The site on this target centres on an exposed phenylalanine in a loop, an aromatic ring with glycine-rich strand edges on one side and a lysine-bearing loop on the other. The target is the large ribosomal subunit protein uL5, which in the ribosome helps hold the 5S RNA. The binder is a 69-residue minibinder of three helices. Every structure, contact and outcome below was computed, not measured, so each effect on binding should be read as a prediction.

Target sequence: MKRIQKLYTDEVKSKLLEEFGYKNIMQVPKIEKINVNVGMGESLNNKNAIEAMQGDLTLITGQKPVVTRAKISIANFNLREGMRVGLRVTLRSKRMWDFWDRLVNLSLPRIRDFRGLSRKSFDGNGNYNLGITEHIIFPEIDYGKVDKIRGFQITIVTSAKNDQEGLRLLQLLGMPFVEVNNG

Starting binder sequence: QSLEEKILDEISEAVSKQLEKEKDDPEARQELLFEFQNLVQILMDRSPLSPDTLKKAREEWRRLLRAIQ

Predicted complex (target, then binder):
Amino acid sequence: MKRIQKLYTDEVKSKLLEEFGYKNIMQVPKIEKINVNVGMGESLNNKNAIEAMQGDLTLITGQKPVVTRAKISIANFNLREGMRVGLRVTLRSKRMWDFWDRLVNLSLPRIRDFRGLSRKSFDGNGNYNLGITEHIIFPEIDYGKVDKIRGFQITIVTSAKNDQEGLRLLQLLGMPFVEVNNG
Amino acid sequence: QSLEEKILDEISEAVSKQLEKEKDDPEARQELLFEFQNLVQILMDRSPLSPDTLKKAREEWRRLLRAIQ
């Protein structure tokens, strides 16, 4: 069992049960999956850029991303259905817990002038969205070999019914949210 | 209205329209949200967006997130 999964099972689950008064253990919120998504505009016609970022994301996540293609056409944008628009990887189970641990404990503290994550980036249903502007915050990336610093978006999908429960779940799992003065 | 704002509006409208057509398919609805993210990122890669346009993009993202409920 992964370190953070064990923390959830042994400590976080029971603490959430106590704080929110769920009727049974199956109602306690959990992280279901983590989506990592990259839009790649300058690489639509540059296969080498796509392959380089696929390599970087594989190092970061431990899983090879898929190439995403447009499902809609936008005339003023010169976008047609089927064009490559990005990369995505969906992390579940073992790889999800490993990624969470590295993200929260190794990568987020490396953000320049990091003061905490916004508490307002929840979607209303307990899911959290986080933007990373520089992928080099991940120690797996050798910044000496990076040809271009790229950002990506992380979506943490939870079983929480609302943002308050989602926020508390992620807090207890170590997510470094901005401290709030409730004065 | 800037060209970037017009393109953002077109992206938002196209995604919203497809969401209405996919109301019975939660996975397809989630895929449309990822497409919105990708298209906005491509727009940002091609052109610097004003702070107002960036704020609008974030608001549209949140609106679409709620719409897939």

The target's phenylalanine is Phe77. In the starting model it was met by the binder's Ile7 and Ile11 from helix 1 and by Leu39, Ile42, Leu43 and Arg46 from helix 2. Around it, helix 2 also ran along the target's strand residues Asn37, Val38, Gly39, Met40 and Val85, and along the loop residues Ala70, Lys71 and Ile72. Helix 3 made lighter contacts, with Trp61 on the target's Asn129 and Leu65 on its Asp123.

## Mutant 1: L39F + I42L + D45L + R46L

All four mutations fell on helix 2. The binder's Leu39 packed on the target's Ile72, Phe77 and Leu79, and Ile42 on Met40, Gly41, Phe77 and Val85. Asp45 hydrogen-bonded to the backbone of Gly41 but sat near Glu42, which carries the same charge. Arg46 hydrogen-bonded to the backbone of Phe77 and packed on its ring.

The mutant was inferior by the score, and the starting design remained the current lead. The model did not place the binder reliably, so no new contacts could be read. D45L and R46L both replaced charged, hydrogen-bonding side chains with greasy ones, which may have contributed, but the four mutations cannot be separated.

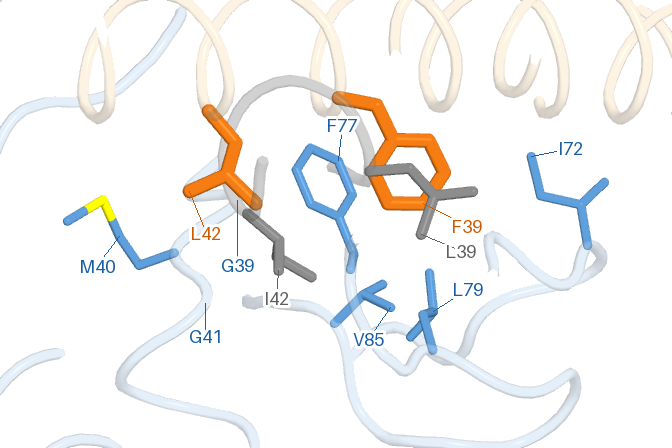
Close-up of L39F and I42L with the target's Gly39, Met40, Gly41, Ile72, Phe77, Leu79 and Val85; old side chains are gray, new ones orange and target residues blue. These views use one predicted model apiece and draw its polar contacts as dashes; a bond that most other predictions lack is treated as absent in the text.

## Mutant 2: I11L + I42Y + R62K + L65Y

This set was spread over all three helices. Ile11 packed on the target's Ile74 and Phe77, and Ile42 filled the space between Met40, Gly41, Phe77 and Val85. Arg62 only grazed Lys120 and Ser121, while Leu65 packed on Asp123.

By the score this mutant too was inferior to the current lead, which stayed unchanged. Again the predicted placement was too uncertain to give contacts. Tyrosine is much bulkier than isoleucine and may have fitted poorly at position 42, though any of the other three mutations could share the blame.

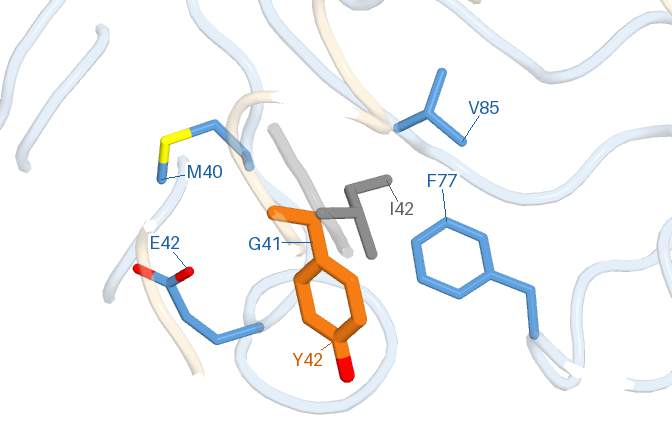
Close-up of I42Y with the target's Met40, Gly41, Glu42, Phe77 and Val85.

## Mutant 3: F34L + Q41M + D45R + L65R

Phe34 lay against the target's Asn35, Asn37 and Arg88, and Gln41 against Gly39. Asp45 held the backbone of Gly41 close to Glu42, and Leu65 packed on Asp123. Two of the mutations, D45R and L65R, brought in positive charge near acidic target residues.

The outcome was inferior by the score, and the current lead was kept. No dependable interface was predicted, so whether either arginine met its acidic neighbour is unknown. Opposite charges nearby were evidently not enough to carry the set, and the contacts offer no explanation.

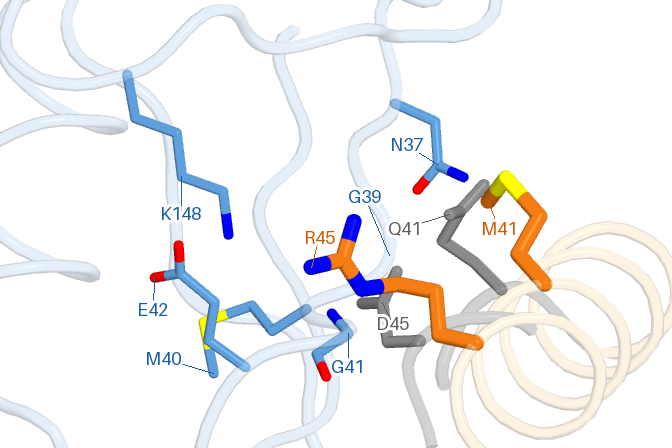
Close-up of D45R and Q41M with the target's Asn37, Gly39, Met40, Gly41, Glu42 and Lys148.

## Mutant 4: D45E

A single mutation lengthened the acid at position 45 by one carbon and kept its charge. The old Asp45 hydrogen-bonded to the backbone of the target's Gly41, with the like-charged Glu42 close by.

This mutant was far superior by the score and became the current lead. Glu45 itself made only light contact with Gly39, Gly41 and Arg150, and the bond to Gly41 was gone. Elsewhere, the backbone of Phe34 gained a hydrogen bond to Asn37, Leu39 also packed on Val85, and Gln41 bonded to the backbone of Gly39. The longer side chain probably let helix 2 settle better, but the contacts do not fully account for so large a gain.

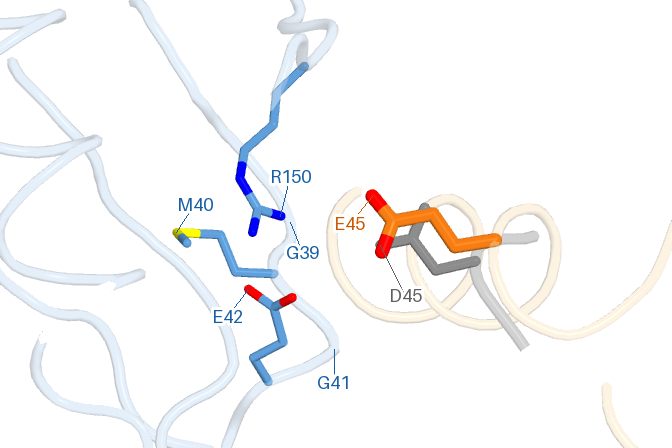
Close-up of D45E with the target's Gly39, Met40, Gly41, Glu42 and Arg150.

## Mutant 5: A14H + L32Y + E45D + R46Q

Here E45D put back the shorter acid, in place of a Glu45 that touched Gly39, Gly41 and Arg150 lightly. Ala14 packed on the target's Ile72, Leu32 had no steady contact, and Arg46 held the backbone and ring of Phe77.

The mutant came out far inferior by the score, leaving the current lead in place. His14 still packed on Ile72 and Tyr32 reached Lys71, but Gln46 only brushed Gly41 and Phe77. Glu10 lost its contacts with Asn76, and Ile11 its packing on Phe77. A weaker hold on Phe77 fits the shorter, uncharged glutamine, although the set does not show which mutation did the most harm.

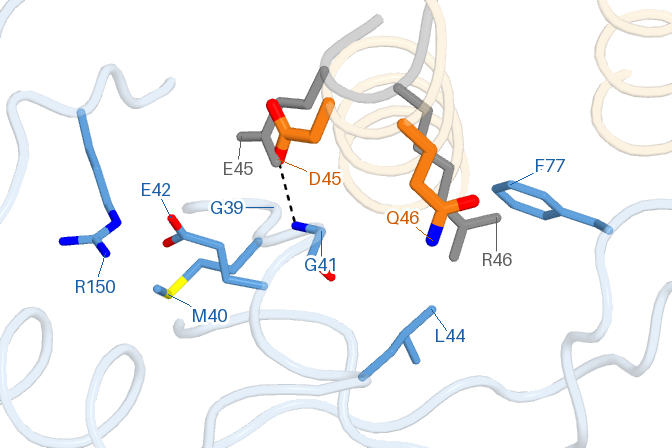
Close-up of E45D and R46Q with the target's Gly39, Met40, Gly41, Glu42, Leu44, Phe77 and Arg150.

## Mutant 6: L39R

Leu39 sat in the greasiest part of the interface, packed on the target's Ile72, Phe77, Leu79 and Val85. This lone mutation put a long, positively charged side chain there.

By the score it was far inferior, and the current lead stood. The predicted complex was no longer reliable enough to list contacts. The likely reason is that a charged group was poorly suited to hydrophobic surroundings.

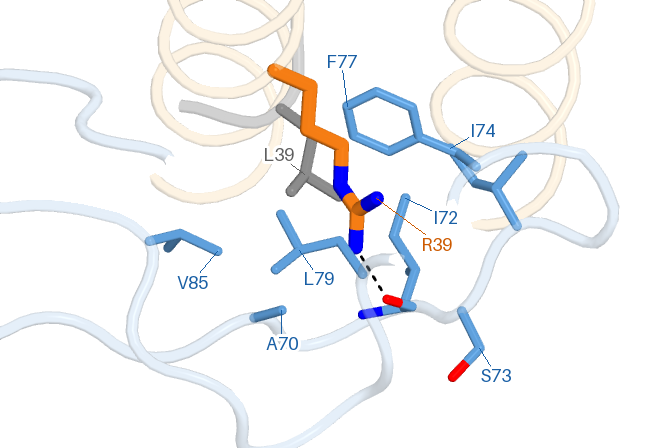
Close-up of L39R with the target's Ala70, Ile72, Ser73, Ile74, Phe77, Leu79 and Val85.

## Mutant 7: E31D + F34L + L43F + R62Q

Glu31 formed salt bridges with the target's Lys71 and Arg88. Phe34 packed on Asn35, Asn37 and Arg88, with its backbone bonded to Asn37. Leu43 packed on Phe77, and Arg62 only skimmed Lys120.

Far inferior by the score, this mutant did not displace the current lead. Asp31 kept Arg88 but lost Lys71, as might be expected of a shorter acid. Leu34 kept its packing on Asn37 and Arg88, Phe43 still met Phe77, and Gln62 had no steady contact. Ile11 also lost Phe77, Gln37 its bond to Asn37, and Asn38 its packing on Val85. No single mutation can be held responsible.

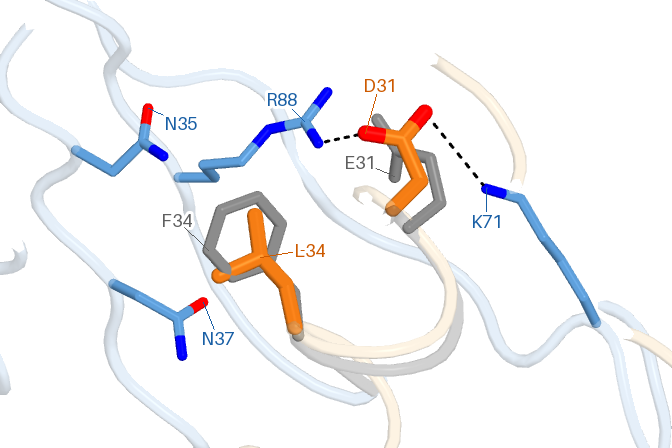
Close-up of F34L and E31D with the target's Asn35, Asn37, Lys71 and Arg88.

## Mutant 8: N38Q

The binder's Asn38 hydrogen-bonded to the target's Asn37 and Thr68 and to the backbone of Gly39, and packed on Gly39 and Val85. The mutation kept the amide and added one carbon.

It was superior by the score and became the current lead. Gln38 kept its bonds to Asn37 and Thr68, exchanged the backbone of Gly39 for that of Val38, and packed more widely, on Asn37, Val38, Gly39 and Val85. The binder's Ile42 also gained packing on Gly39. The extra length probably gave more contact without giving up polarity.

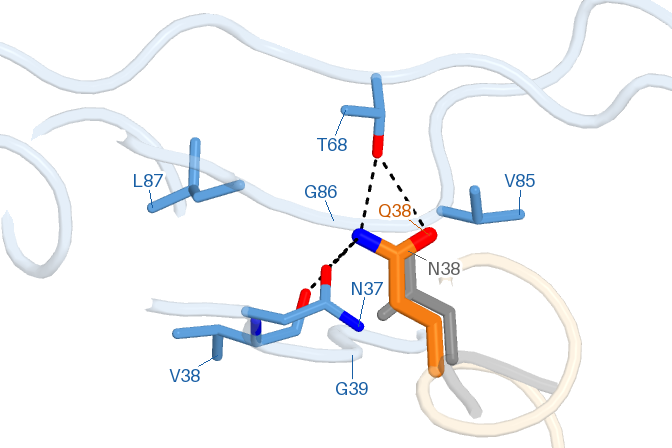
Close-up of N38Q with the target's Asn37, Val38, Gly39, Thr68, Val85, Gly86 and Leu87.

## Mutant 9: Q1P

Gln1, in the loop at the start of the chain, had no steady contact with the target.

The score put this mutant level with the current lead, which was not replaced. Pro1 made no steady contact either. A hydrogen bond from Gln69 to the target's Asn125 appeared, without a visible effect on the outcome. Being away from the interface is the simplest explanation.

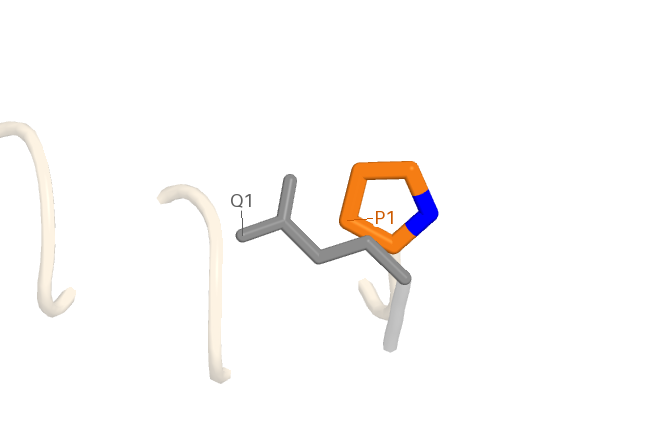
Close-up of Q1P, where no target residue is close enough to be drawn.

## Mutant 10: E45Q

In the current lead, Glu45 formed a salt bridge with the target's Arg150 while lying close to the like-charged Glu42. The mutation removed the charge and nearly kept the size.

By the score there was nothing to choose between the two, and Glu45 stayed. Gln45 bonded to the backbones of Gly39 and Gly41 instead. Gln38 and Gln41 gained backbone bonds, to Leu87 and Asn37, while Gln38 and Leu39 lost their packing on Val85. Losing the salt bridge may have been offset by losing the repulsion and gaining the new bonds.

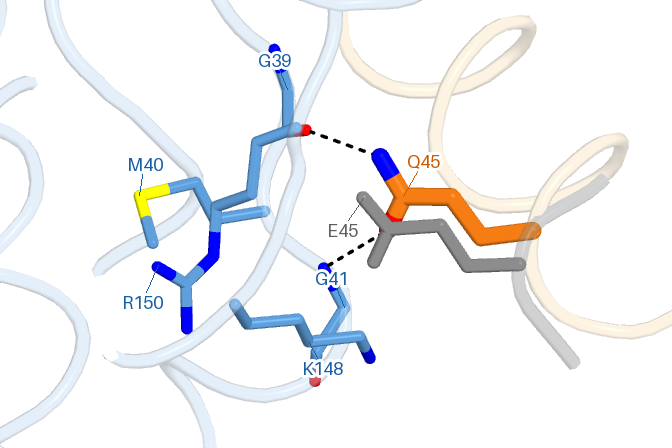
Close-up of E45Q with the target's Gly39, Met40, Gly41, Lys148 and Arg150.

## Mutant 11: E10D + Q38N + R46Y + L65F

Glu10 packed on the target's Ile74 and Asn76 and bonded to Asn76. Gln38 held Asn37, Thr68 and the backbone of Val38, Arg46 held Phe77, and Leu65 packed on Asp123. Q38N restored the shorter amide.

The mutant was inferior by the score, and the current lead remained. Phe65 touched more of the target, namely Phe122, Asp123, Asn127 and Asn129. Against that, Asp10 kept only its bond to Asn76, Asn38 lost its reach to Val38, and Tyr46 left Phe77 for Leu44. The losses around Phe77 and the strands probably outweighed the gain on helix 3, but their shares are unknown.

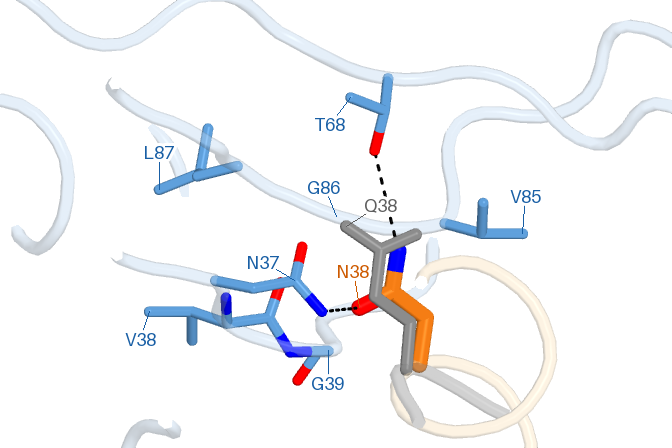
Close-up of Q38N with the target's Asn37, Val38, Gly39, Thr68, Val85, Gly86 and Leu87.

## Mutant 12: I7L

Ile7 packed on the target's Phe77. The mutation exchanged one aliphatic side chain for another of the same size.

Its score matched that of the current lead, so Ile7 was kept. Leu7 packed on Asn76 as well as Phe77, and Ala14 gained Ile74, while Glu10 lost Ile74 and Leu39 lost Val85. Similar size and greasiness probably made the two interchangeable.

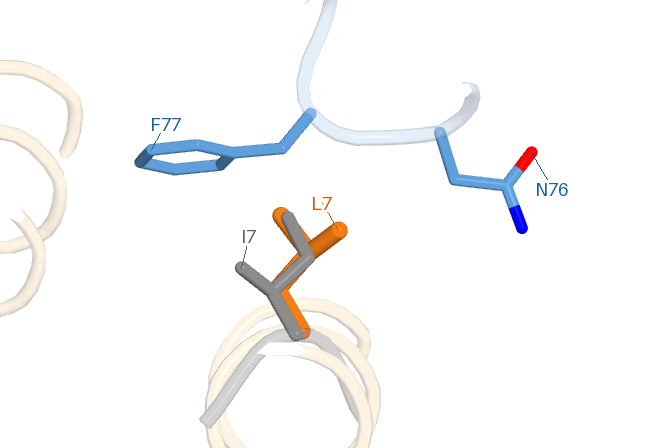
Close-up of I7L with the target's Asn76 and Phe77.

## Mutant 13: V15I + K23R + A28G + W61Y

Val15 grazed the target's Ile72, and Trp61 packed on Asn129. Lys23 and Ala28 had no steady contact.

This combination was superior by the score and became the current lead. Ile15 now packed on Ile72, and Gly28 lightly touched Lys71. Arg23 still made no steady contact, and Tyr61 kept only a light touch on Asn129. Glu22, which was not mutated, gained a salt bridge with Lys71. The larger greasy side chain at 15 suits Ile72, but the benefit belongs to the set, not to any one member.

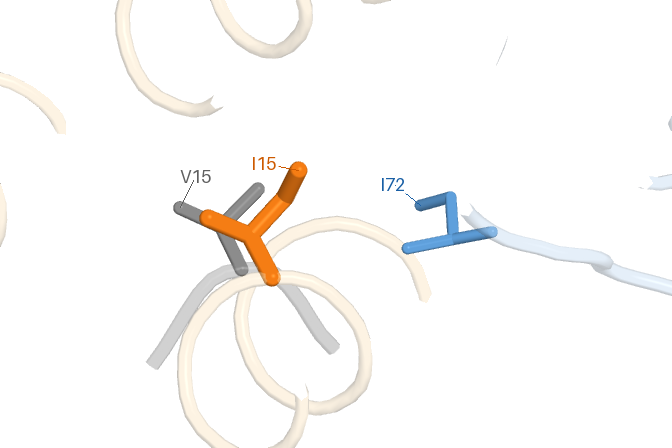
Close-up of V15I with the target's Ile72.

## Mutant 14: E35L

Glu35 packed on the target's Ala70 and Lys71 and hydrogen-bonded to the backbones of Lys71 and Ile72.

The swap was inferior by the score and was not carried forward. Leu35 packed on Ala70, Ile72 and Val85, but it could not replace the hydrogen bonds. Gln38 lost Val85, and Leu39 lost both Ile72 and Val85. More greasy contact at position 35 probably did not repay the lost polar ones.

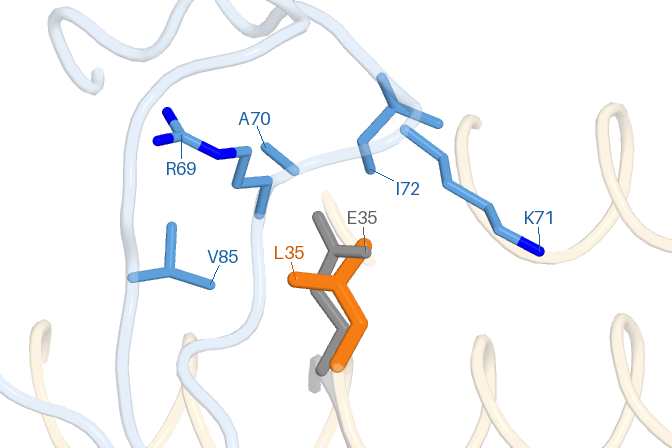
Close-up of E35L with the target's Arg69, Ala70, Lys71, Ile72 and Val85.

## Mutant 15: F34L

Phe34 packed on the target's Asn35, Asn37 and Arg88, and its backbone bonded to Asn37. This time the mutation was made alone.

The mutant was on a par with the current lead by the score, and Phe34 was retained. Leu34 kept the backbone bond and the packing on Asn37 but lost Asn35 and Arg88. The aromatic ring apparently added little among these polar neighbours.

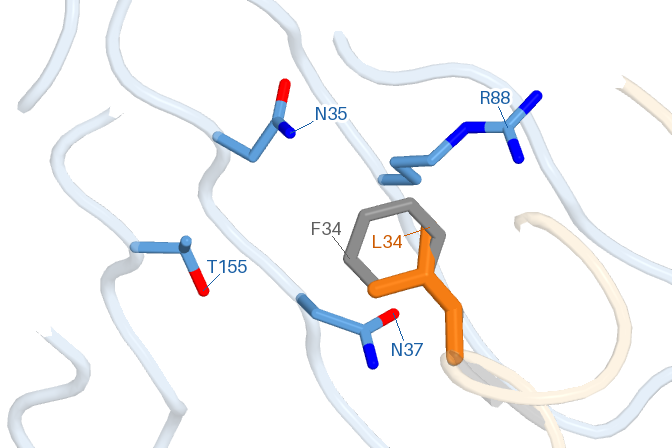
Close-up of F34L with the target's Asn35, Asn37, Arg88 and Thr155.

## Mutant 16: E10D + Q37Y + I42S + R46Q

Glu10 held the target's Asn76 and packed on Ile74. Gln37 bonded to Asn37 and packed on Gln153. Ile42 packed on Gly39, Met40, Gly41, Phe77 and Val85, and Arg46 held Phe77.

Inferior by the score, the mutant left the current lead standing. Tyr37 packed on Phe152 and Gln153, and Tyr61 gained bonds to Asn129 and Gln153. Ser42, however, kept only Phe77 and a bond to the backbone of Gly41, Gln46 barely met Phe77, and Ile11 lost it. Small, polar serine was probably a poor substitute in a greasy pocket, though the set does not prove it.

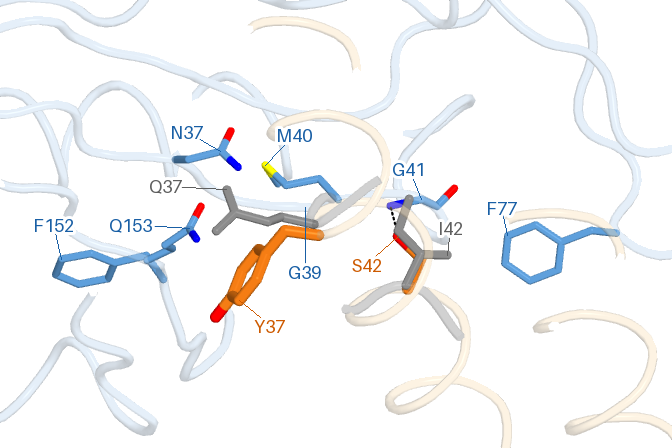
Close-up of I42S and Q37Y with the target's Asn37, Gly39, Met40, Gly41, Phe77, Phe152 and Gln153.

## The best design

The overall best was mutant 13, which carried D45E, N38Q, V15I, K23R, A28G and W61Y. It was far superior to the starting design by the score, and its modelled interface was confident.

Final binder sequence: QSLEEKILDEISEAISKQLEKERDDPEGRQELLFEFQQLVQILMERSPLSPDTLKKAREEYRRLLRAIQ

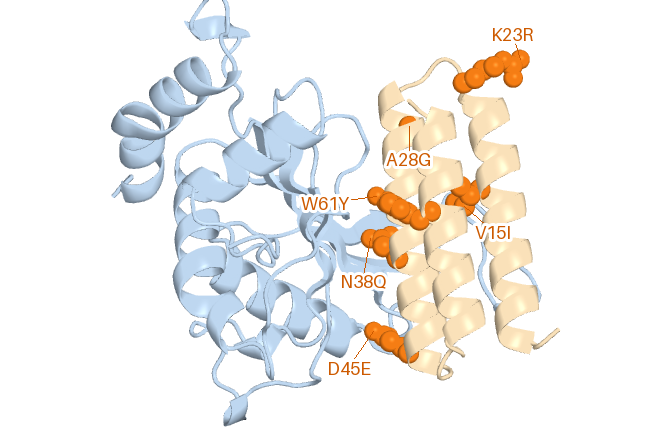
The whole final complex, with the target in pale blue, the binder in pale orange and the side chains that differ from the start as orange spheres.

## What this target wants from a binder

The predictions favor a greasy core around the target's Phe77 and Ile72. Position 39 needs an uncharged, hydrophobic side chain: leucine served, and arginine alone was very costly. Position 7 accepted isoleucine or leucine. Isoleucine is the safe choice at 42, where leucine, tyrosine and serine appeared only in losing sets. Isoleucine at 15 came with a winning set, so its own value is unproven.

Around that core, polar side chains of the right length are favored. Glutamine beat asparagine at 38, where it reaches the target's strand residues. Glutamate beat aspartate at 45, and glutamine equalled it, so length seems to matter more there than charge. Glutamate at 35 should stay, because its bonds to the loop backbone were not replaced by leucine's packing. Position 34 is tolerant, with phenylalanine and leucine level.

Other advice is less certain. Arginine at 46 holds Phe77, and leucine, glutamine and tyrosine there all occurred in losing sets. The same is true of aspartate at 10 and 31, so glutamate is the cautious choice at both. What the predictions most clearly warn against is charge in the greasy core, shortened polar side chains at 38 and 45, and giving up backbone hydrogen bonds at 35 for more hydrophobic contact.